# Designing a minibinder against a DUF11 domain-containing protein

The target was a DUF11 domain-containing protein from Pseudonocardiaceae.

Target sequence: MLTTAALLAATLLSGAANVPLPARADISVDLALTSTIVLPGARVELSITNHGPEPLTSATIVVRFGADAGVAQPAPCTFDAAADTLTCPFGPLPVGGTATISTTTYFLLGGPPTRFANTAARTVSTPLDPNSANDTDSEYCTYLGGGFPPPPVPTLYC

Starting binder: GYSYDELEAIKIETKRKVRERFGEAGLALASLFIDNVIYYAKQGIIDIDPDKFLANTFKSLEFM

Modelled complex:
């Protein structure tokens, strides 16, 4: 007969050896803004890459603009004008895969040149992403308006 | 940063490369943008990397 102590020791060893680690997907976030040239606006490209070891089922990334923003066609993201955020859902992504959501953003800016930061952050993912080092990204833009003499059309430099 | 004369040369070269790749229509679309960026760089308001500036200008035109 196995002793109670031997059964507990076997259970602990089997538990450690037989309990798989939680499923994980290491998701890196990349945010890129490219000026629209003719307005103080930018093409927003939000990308994620799944570094594994598991496939991604879903992730939610939030882009926060550092200036008053507008987004006319936010889908598949949801735009919150009061918070200046895009909330972007990503679906399944195999290991090594990259997915991109793109939209065009305009900024309600005036006055002198103003530099502002735009950030993207993963808020939730399935399975869990244990690596916080790569779950954010930032992109700076500068509003190019004002000055003497002012240029005829204000623009955005990202 | 770049000197005033170097920024002027960057402006001229950027416009030449835009014309070469996107024609006169592309240059017309991007010309004020290029002028603006260089104007503020000459004022010390922004720092530019000429290769990044060219690549981003190309990307901007491709989105149009």
């Amino acid at each position: 007969m196995l002793t109670t102590a031997a059964l507990l020791a076997a259970t602990l060893l089997s538990g450690a050896a037989n309990v798989p680690l939680p499923a994980r997907a290491d998701i890196s976030v990349d945010l890129a803004l490219t000026s629209t040239i003719v307005l103080p606006g930018a093409r927003v490209e939000l990308s994620i890459t799944n570094h594994g070891p598991e496939p991604l089922t879903s992730a939610t990334i939030v882009v926060r603009f550092g200036a008053d923003a507008g987004v006319a066609q936010p889908a598949p993201c949801t735009f919150d004008a009061a918070a200046d955020t895009l909330t972007c859902p990503f679906g399944p992504l195999p290991v090594g895969g990259t997915a991109t959501i793109s939209t065009t953003t305009y900024f309600l800016l005036g006055g002198p040149p103003t530099r502002f930061a735009n950030t993207a952050a993963r808020t939730v993912s399935t399975p869990l992403d244990p690596n916080s080092a790569n779950d954010t990204d930032s992109e700076y833009c500068t509003y190019l308006g004002g000055g003497f003499p002012p240029p005829p059309v204000p623009t955005l430099y990202c | 940063g770049y000197s005033y004369d170097e920024l002027e040369a960057i402006k001229i070269e950027t416009k030449r490369k835009v014309r070469e790749r996107f024609g006169e229509a592309g240059l017309a679309l991007a010309s004020l943008f290029i002028d603006n960026v260089i104007y503020y760089a000459k004022q010390g308001i922004i720092d530019i990397d000429p290769d990044k500036f060219l690549a981003n200008t190309f990307k901007s035109l491709e989105f149009m």

All structures and binding outcomes here were predicted by computer, and none was measured experimentally.

## Helices 2 and 3 along the target's strands and loops

The first variant was Ala30→Ile + Asn36→Arg + Tyr39→Thr + Leu61→Tyr. Binder Asn36 had hydrogen-bonded to the target's Val153 backbone and Thr155, and Tyr39 to its Phe148 and Pro149 backbone, while Ala30 grazed and Leu61 pressed on its Ile37. Predicted affinity fell sharply. No reliable complex emerged, perhaps because those hydrogen bonds were disturbed.

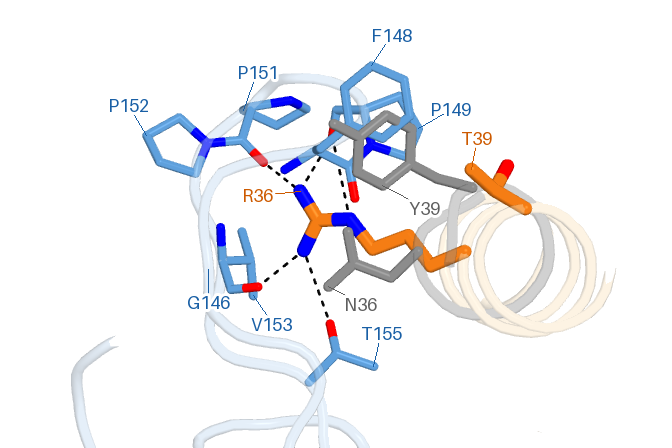
Asn36→Arg + Tyr39→Thr near target Phe148, Pro149 and Thr155, with old side chains gray, new ones orange and target residues blue. These views use one predicted model apiece and draw its polar contacts as dashes; the text follows the consensus of the predictions, so the two can differ.

Ser60→His replaced a helix 3 residue that hydrogen-bonded to the backbone of target Ser35 and touched Ile37. The variant was expected to be a far weaker binder. Histidine kept both contacts and added target Thr36, but binder Tyr39 lost its bond to target Pro149. The larger ring may have shifted the binder.

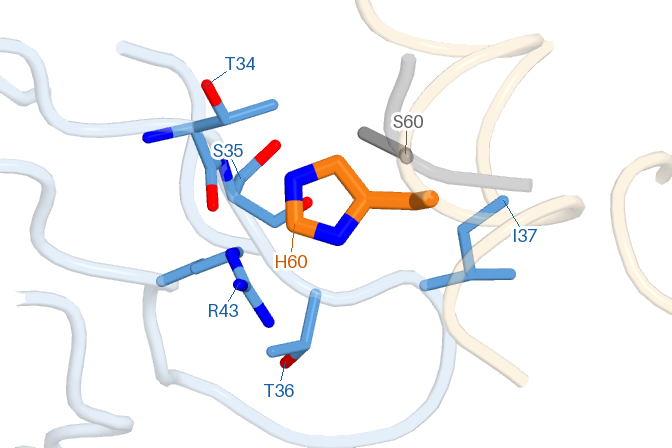
Ser60→His beside target Ser35, Thr36 and Ile37.

Val37→Lys + Ile46→Phe + Lys59→Arg + Ser60→Asp changed binder Ser60 again, along with Val37 and Ile46, both against target Tyr157, and Lys59, salt-bridged to target Glu45. It was predicted to bind much worse. Its placement was uncertain, and burying a charge at position 37 was one possible cost.

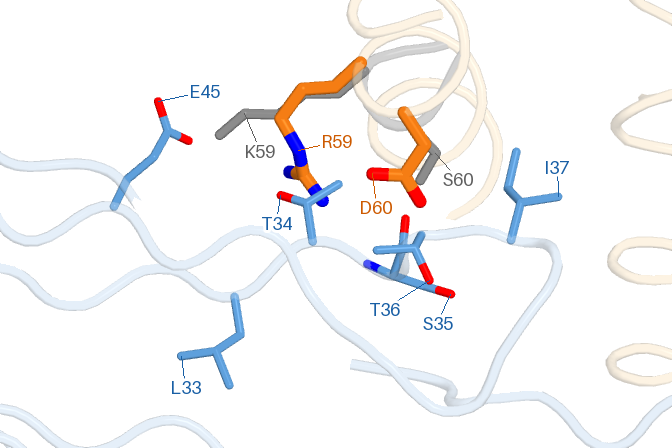
Lys59→Arg + Ser60→Asp, laid onto the incumbent's pose, near target Ser35 and Glu45.

In Phe33→Tyr + Asn36→Gln + Ile45→Ala + Asn56→Gln, binder Phe33 had rested on target Ser35, Ile37 and Thr155, Asn36 had bonded to target Val153 and Thr155, Ile45 had met target Pro113, and Asn56 had brushed target Thr34 and Cys158. Predicted affinity rose, and this variant replaced the starting design as the incumbent, the best so far. Binder Tyr33 and Ala45 kept their partners and Gln56 remained peripheral, though Tyr39 lost its bond to target Pro149. Gln36 now hydrogen-bonded to the backbone of target Leu144 and Gly145. Its longer reach may have helped, but no mutation was isolated.

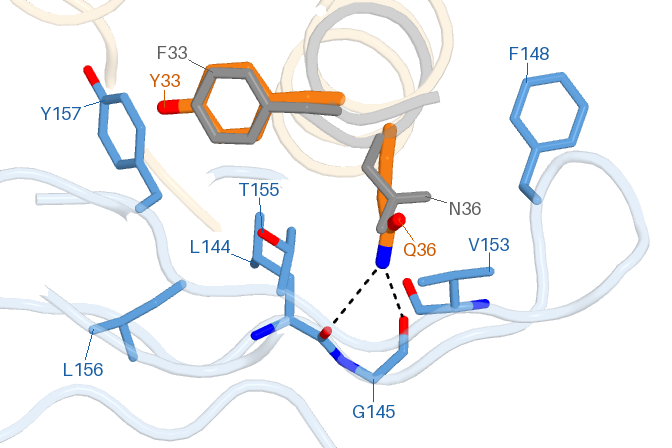
Phe33→Tyr + Asn36→Gln among target Leu144, Gly145 and Thr155.

Leu32→Phe + Tyr33→Thr + Gln36→His + Ser60→Pro altered the binder's new Tyr33 and Gln36, its Ser60, and Leu32, which skimmed target Val153. The combination was computed to be strongly unfavorable. It had no dependable pose, and proline could have distorted helix 3.

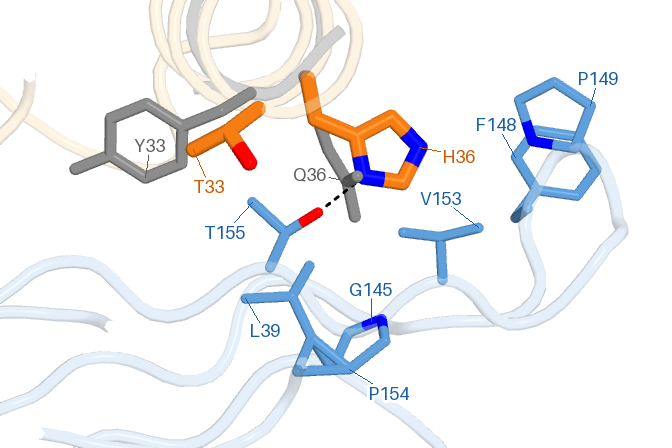
Tyr33→Thr + Gln36→His near target Gly145, Val153 and Thr155.

Next came Tyr33→Phe + Lys52→Trp + Gln56→Tyr + Phe63→Asn. Besides binder Tyr33, this changed Lys52 and Gln56, both just reaching target Cys158, and Phe63, which lay on target Thr34 and Arg43. A far weaker binder was expected. The complex was unsettled, and since the starting design had accommodated Phe33, the other mutations were likelier causes.

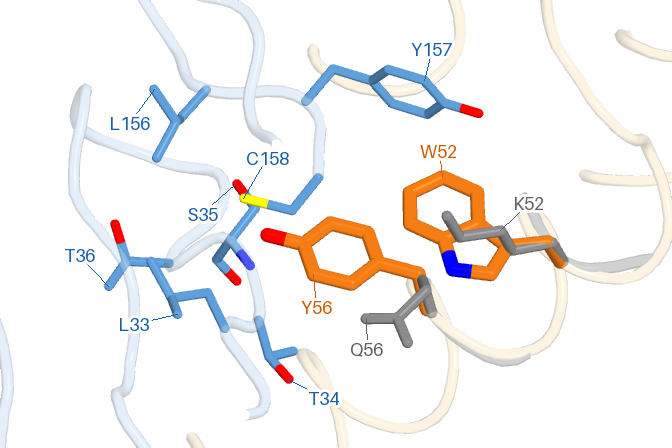
Lys52→Trp + Gln56→Tyr, laid onto the incumbent's pose, near target Thr34 and Cys158.

## Around the target's Thr34, Ile37 and Glu45

Lys59→Gly removed the binder side chain that lay across target Thr34 and paired with Glu45. Predicted affinity dropped steeply. No clear pose remained, plausibly because glycine supplies neither charge nor packing and destabilizes helices.

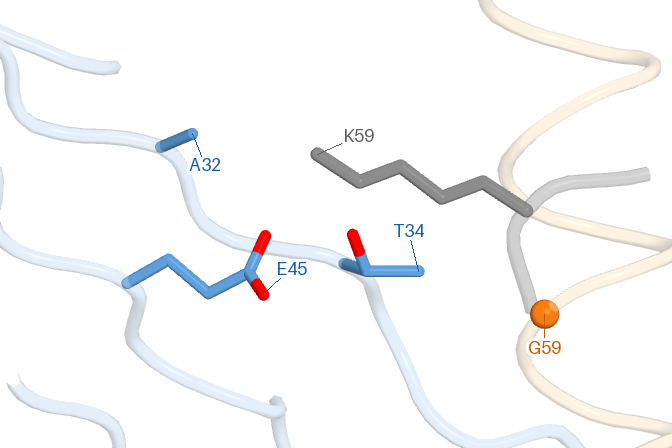
Lys59→Gly opposite target Thr34 and Glu45.

Gln36→Val + Ala45→Val + Ser60→Val + Phe63→Met replaced the binder's backbone-bonding Gln36 and Ser60, together with Ala45 on target Pro113 and Phe63 on target Thr34 and Arg43. The variant was predicted to bind far worse. All the new residues packed, Val36 against target Leu144, Pro151 and Thr155, but the hydrogen bonds from positions 36 and 60 vanished. Nonpolar contact apparently could not replace them.

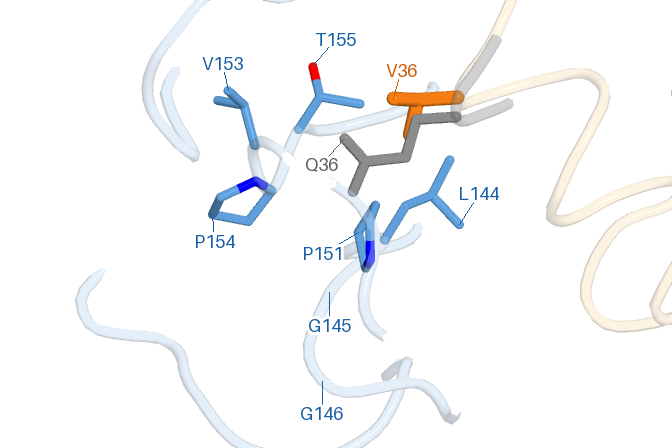
Gln36→Val near target Leu144, Gly145 and Thr155.

Leu61→Glu changed a binder residue that by now only grazed target Ile37. This was computed to be highly unfavorable, and the binder had no secure placement. So light a contact explained little, although the leucine may have supported the binder's own fold.

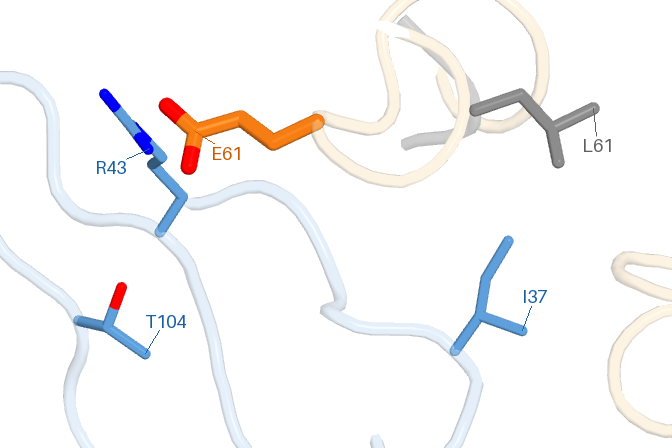
Leu61→Glu, laid onto the incumbent's pose, near target Ile37 and Arg43.

Lys59→Gln put a neutral amide in place of the binder's charged partner for target Glu45. Predicted affinity fell a long way. Glutamine still touched target Thr34 and hydrogen-bonded to Glu45, which suggested that the charge itself mattered.

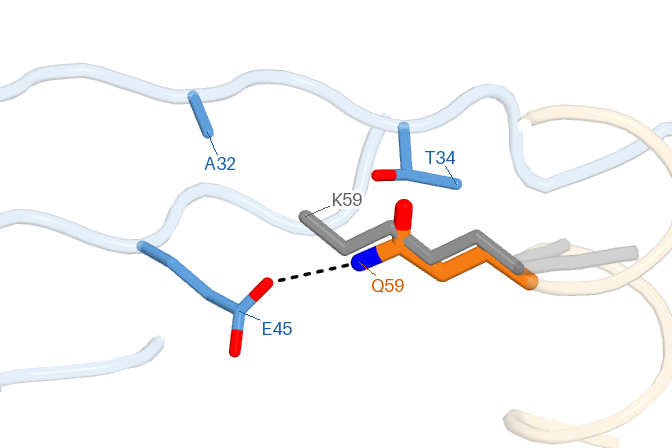
Lys59→Gln beside target Thr34 and Glu45.

Ala30→Trp + Leu32→Tyr + Tyr33→Val + Ala45→Trp shrank binder Tyr33, seated on target Ser35, Ile37 and Thr155, and enlarged residues near target Ile37, Val153 and Pro113. The result was expected to be a much weaker binder. No convincing complex formed, possibly through crowding or the loss of the ring at position 33.

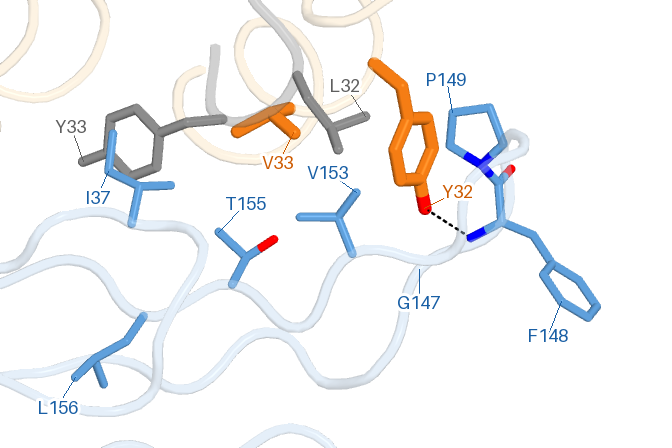
Leu32→Tyr + Tyr33→Val near target Ile37, Val153 and Thr155.

Lys59→Met offered target Thr34 and Glu45 a chain of similar length without the charge. It was predicted to bind far worse, with no trustworthy pose. Like the glycine and glutamine results, this pointed to the salt bridge.

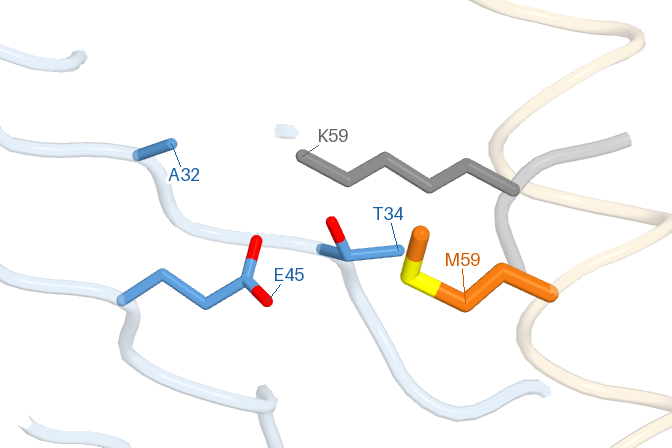
Lys59→Met opposite target Thr34 and Glu45.

## Helix 2 and the target's glycine- and proline-rich loop

Tyr39→Phe + Tyr40→Thr + Asp47→Leu + Ser60→Thr changed binder Tyr40, which packed against target Pro113 and Leu144 and bonded to the Gly145 backbone. Binder Tyr39 had touched target Phe148, Asp47 had brushed target Tyr157, and Ser60 had bonded to target Ser35. Predicted affinity plunged. The pose was unresolved, perhaps because threonine could not span the space Tyr40 had filled.

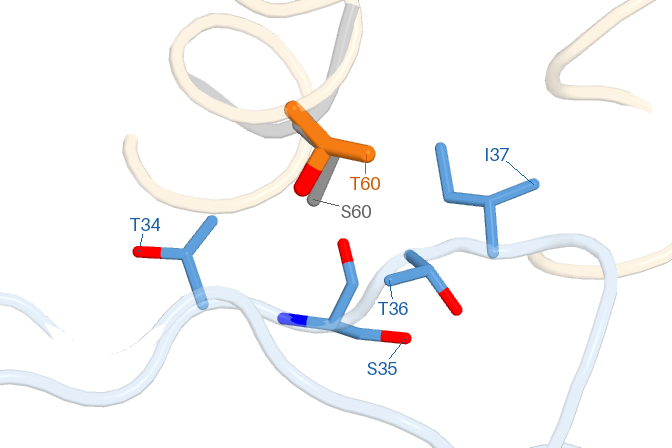
Ser60→Thr, laid onto the incumbent's pose, beside target Ser35 and Ile37.

Ala30→Ile + Tyr40→Arg + Asp47→Glu + Phe63→Lys replaced the binder's rings on target Leu144 and Arg43, plus residues skirting target Ile37 and Tyr157. The set was computed to be very unfavorable. Yet Ile30 packed against target Ile37, Arg40 bonded to the target's Leu144 backbone, and Lys63 formed a salt bridge with target Glu45. These gains may not have repaid the lost aromatic surfaces.

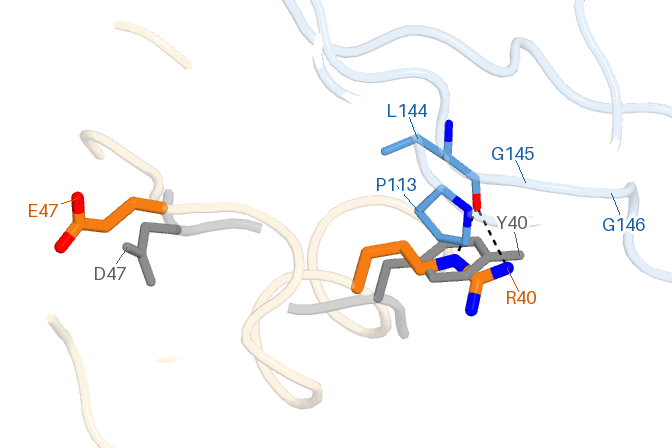
Tyr40→Arg + Asp47→Glu with target Pro113, Leu144 and Gly145.

Leu32→Lys + Gln36→Met + Lys59→Asn + Phe63→Lys altered the binder's contacts with target Val153, Gly145, Glu45 and Arg43, respectively. A much weaker binder was expected. Lys32 found no lasting partner, Met36 packed without hydrogen bonds, and Asn59 bonded to target Thr34. Lys63 took over target Glu45, but moving the salt bridge seemingly did not offset the losses.

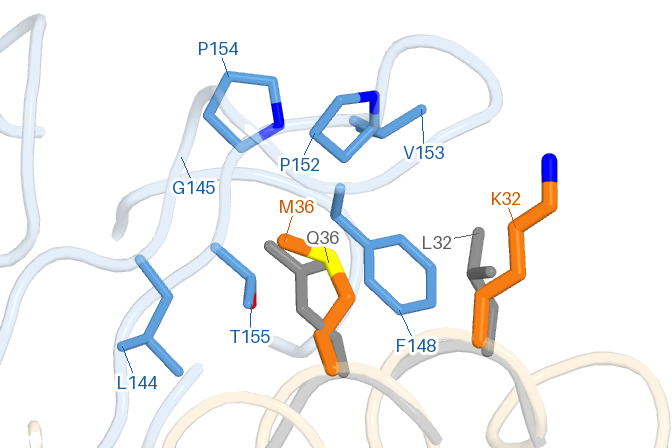
Leu32→Lys + Gln36→Met near target Leu144, Pro152 and Thr155.

Asp35→Gly changed a helix 2 residue with no persistent target contact. Predicted affinity fell. Glycine made no steady contact either, so a more flexible helix was a possible cause.

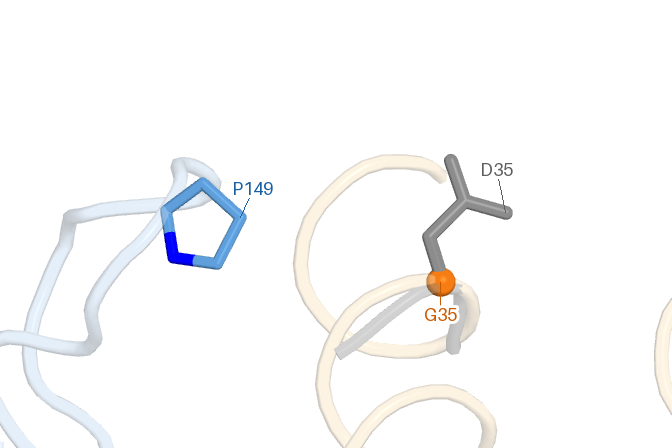
Asp35→Gly near target Pro149.

Leu32→Asp shortened and charged the binder side chain that skimmed target Val153. The variant was predicted to bind better and became the incumbent. Aspartate rested against target Pro151 with no salt bridge. A short polar group may have suited this edge of the interface, though the contact alone did not explain the gain.

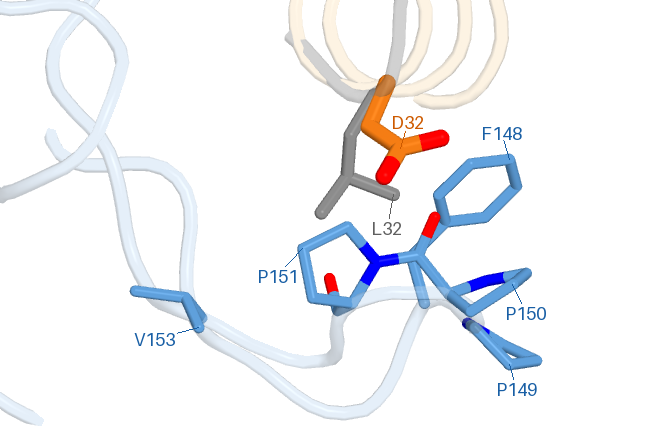
Leu32→Asp beside target Pro151 and Val153.

Leu29→Ile + Tyr39→Trp + Tyr40→Ser + Lys52→Leu changed the binder tyrosines on target Phe148 and Leu144, and residues barely reaching target Ile37 and Cys158. It was predicted to bind much worse. No firm pose appeared, again consistent with a need for the ring at position 40.

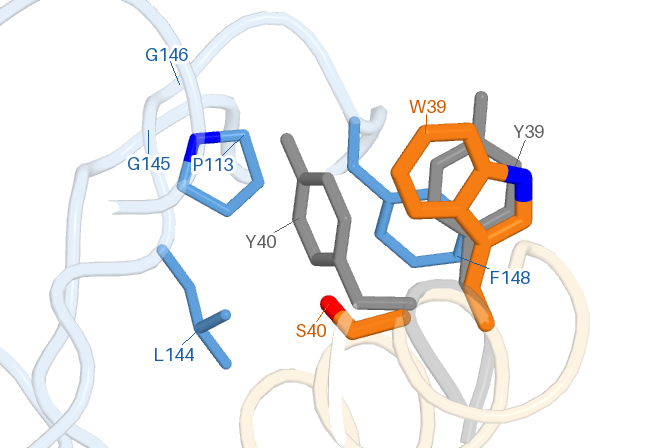
Tyr39→Trp + Tyr40→Ser, laid onto the incumbent's pose, near target Pro113, Leu144 and Phe148.

## The interface as a whole

The best design carried Leu32→Asp + Phe33→Tyr + Asn36→Gln + Ile45→Ala + Asn56→Gln. It was expected to be a stronger binder than the starting design, and its interface was modelled with confidence.

Final binder: GYSYDELEAIKIETKRKVRERFGEAGLALASDYIDQVIYYAKQGAIDIDPDKFLAQTFKSLEFM

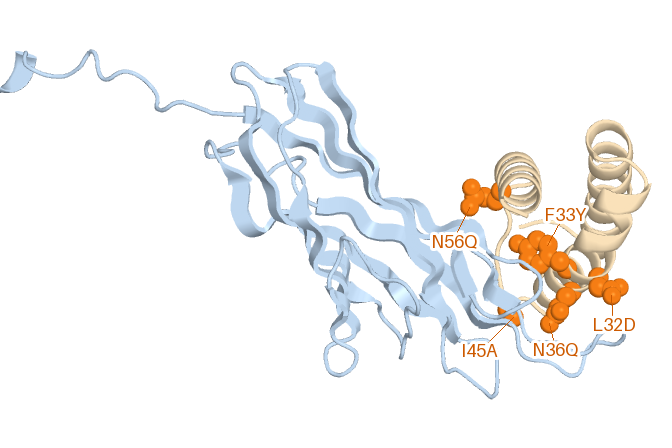
The final complex, with the target pale blue, the binder pale orange and side chains that differ from the start as orange spheres.

The predictions favored polar side chains that reached the target's backbone: binder Gln36 to Leu144 and Gly145, Tyr40 to Gly145, and a small Ser60 to Ser35. In the final model, binder Gln56 also bonded to the backbone of target Leu33. Single mutations most clearly supported a positively charged Lys59 opposite target Glu45, along with Ser60, Leu61 and Asp32.

The favored packing placed binder Tyr33 over target Ile37 and Thr155, Tyr39 on target Phe148, Tyr40 on target Pro113 and Leu144, and Phe63 on target Thr34 and Arg43. The binder's hydrophobic Val37, Ile46, Ile48 and Phe53 surrounded target Tyr157. These preferences were less certain, since the positions changed only in combination or not at all.

The predictions argued against neutralizing binder position 59, enlarging 60, placing glutamate at 61 or glycine at 35, and, more tentatively, trading aromatic rings or backbone hydrogen bonds for other contacts.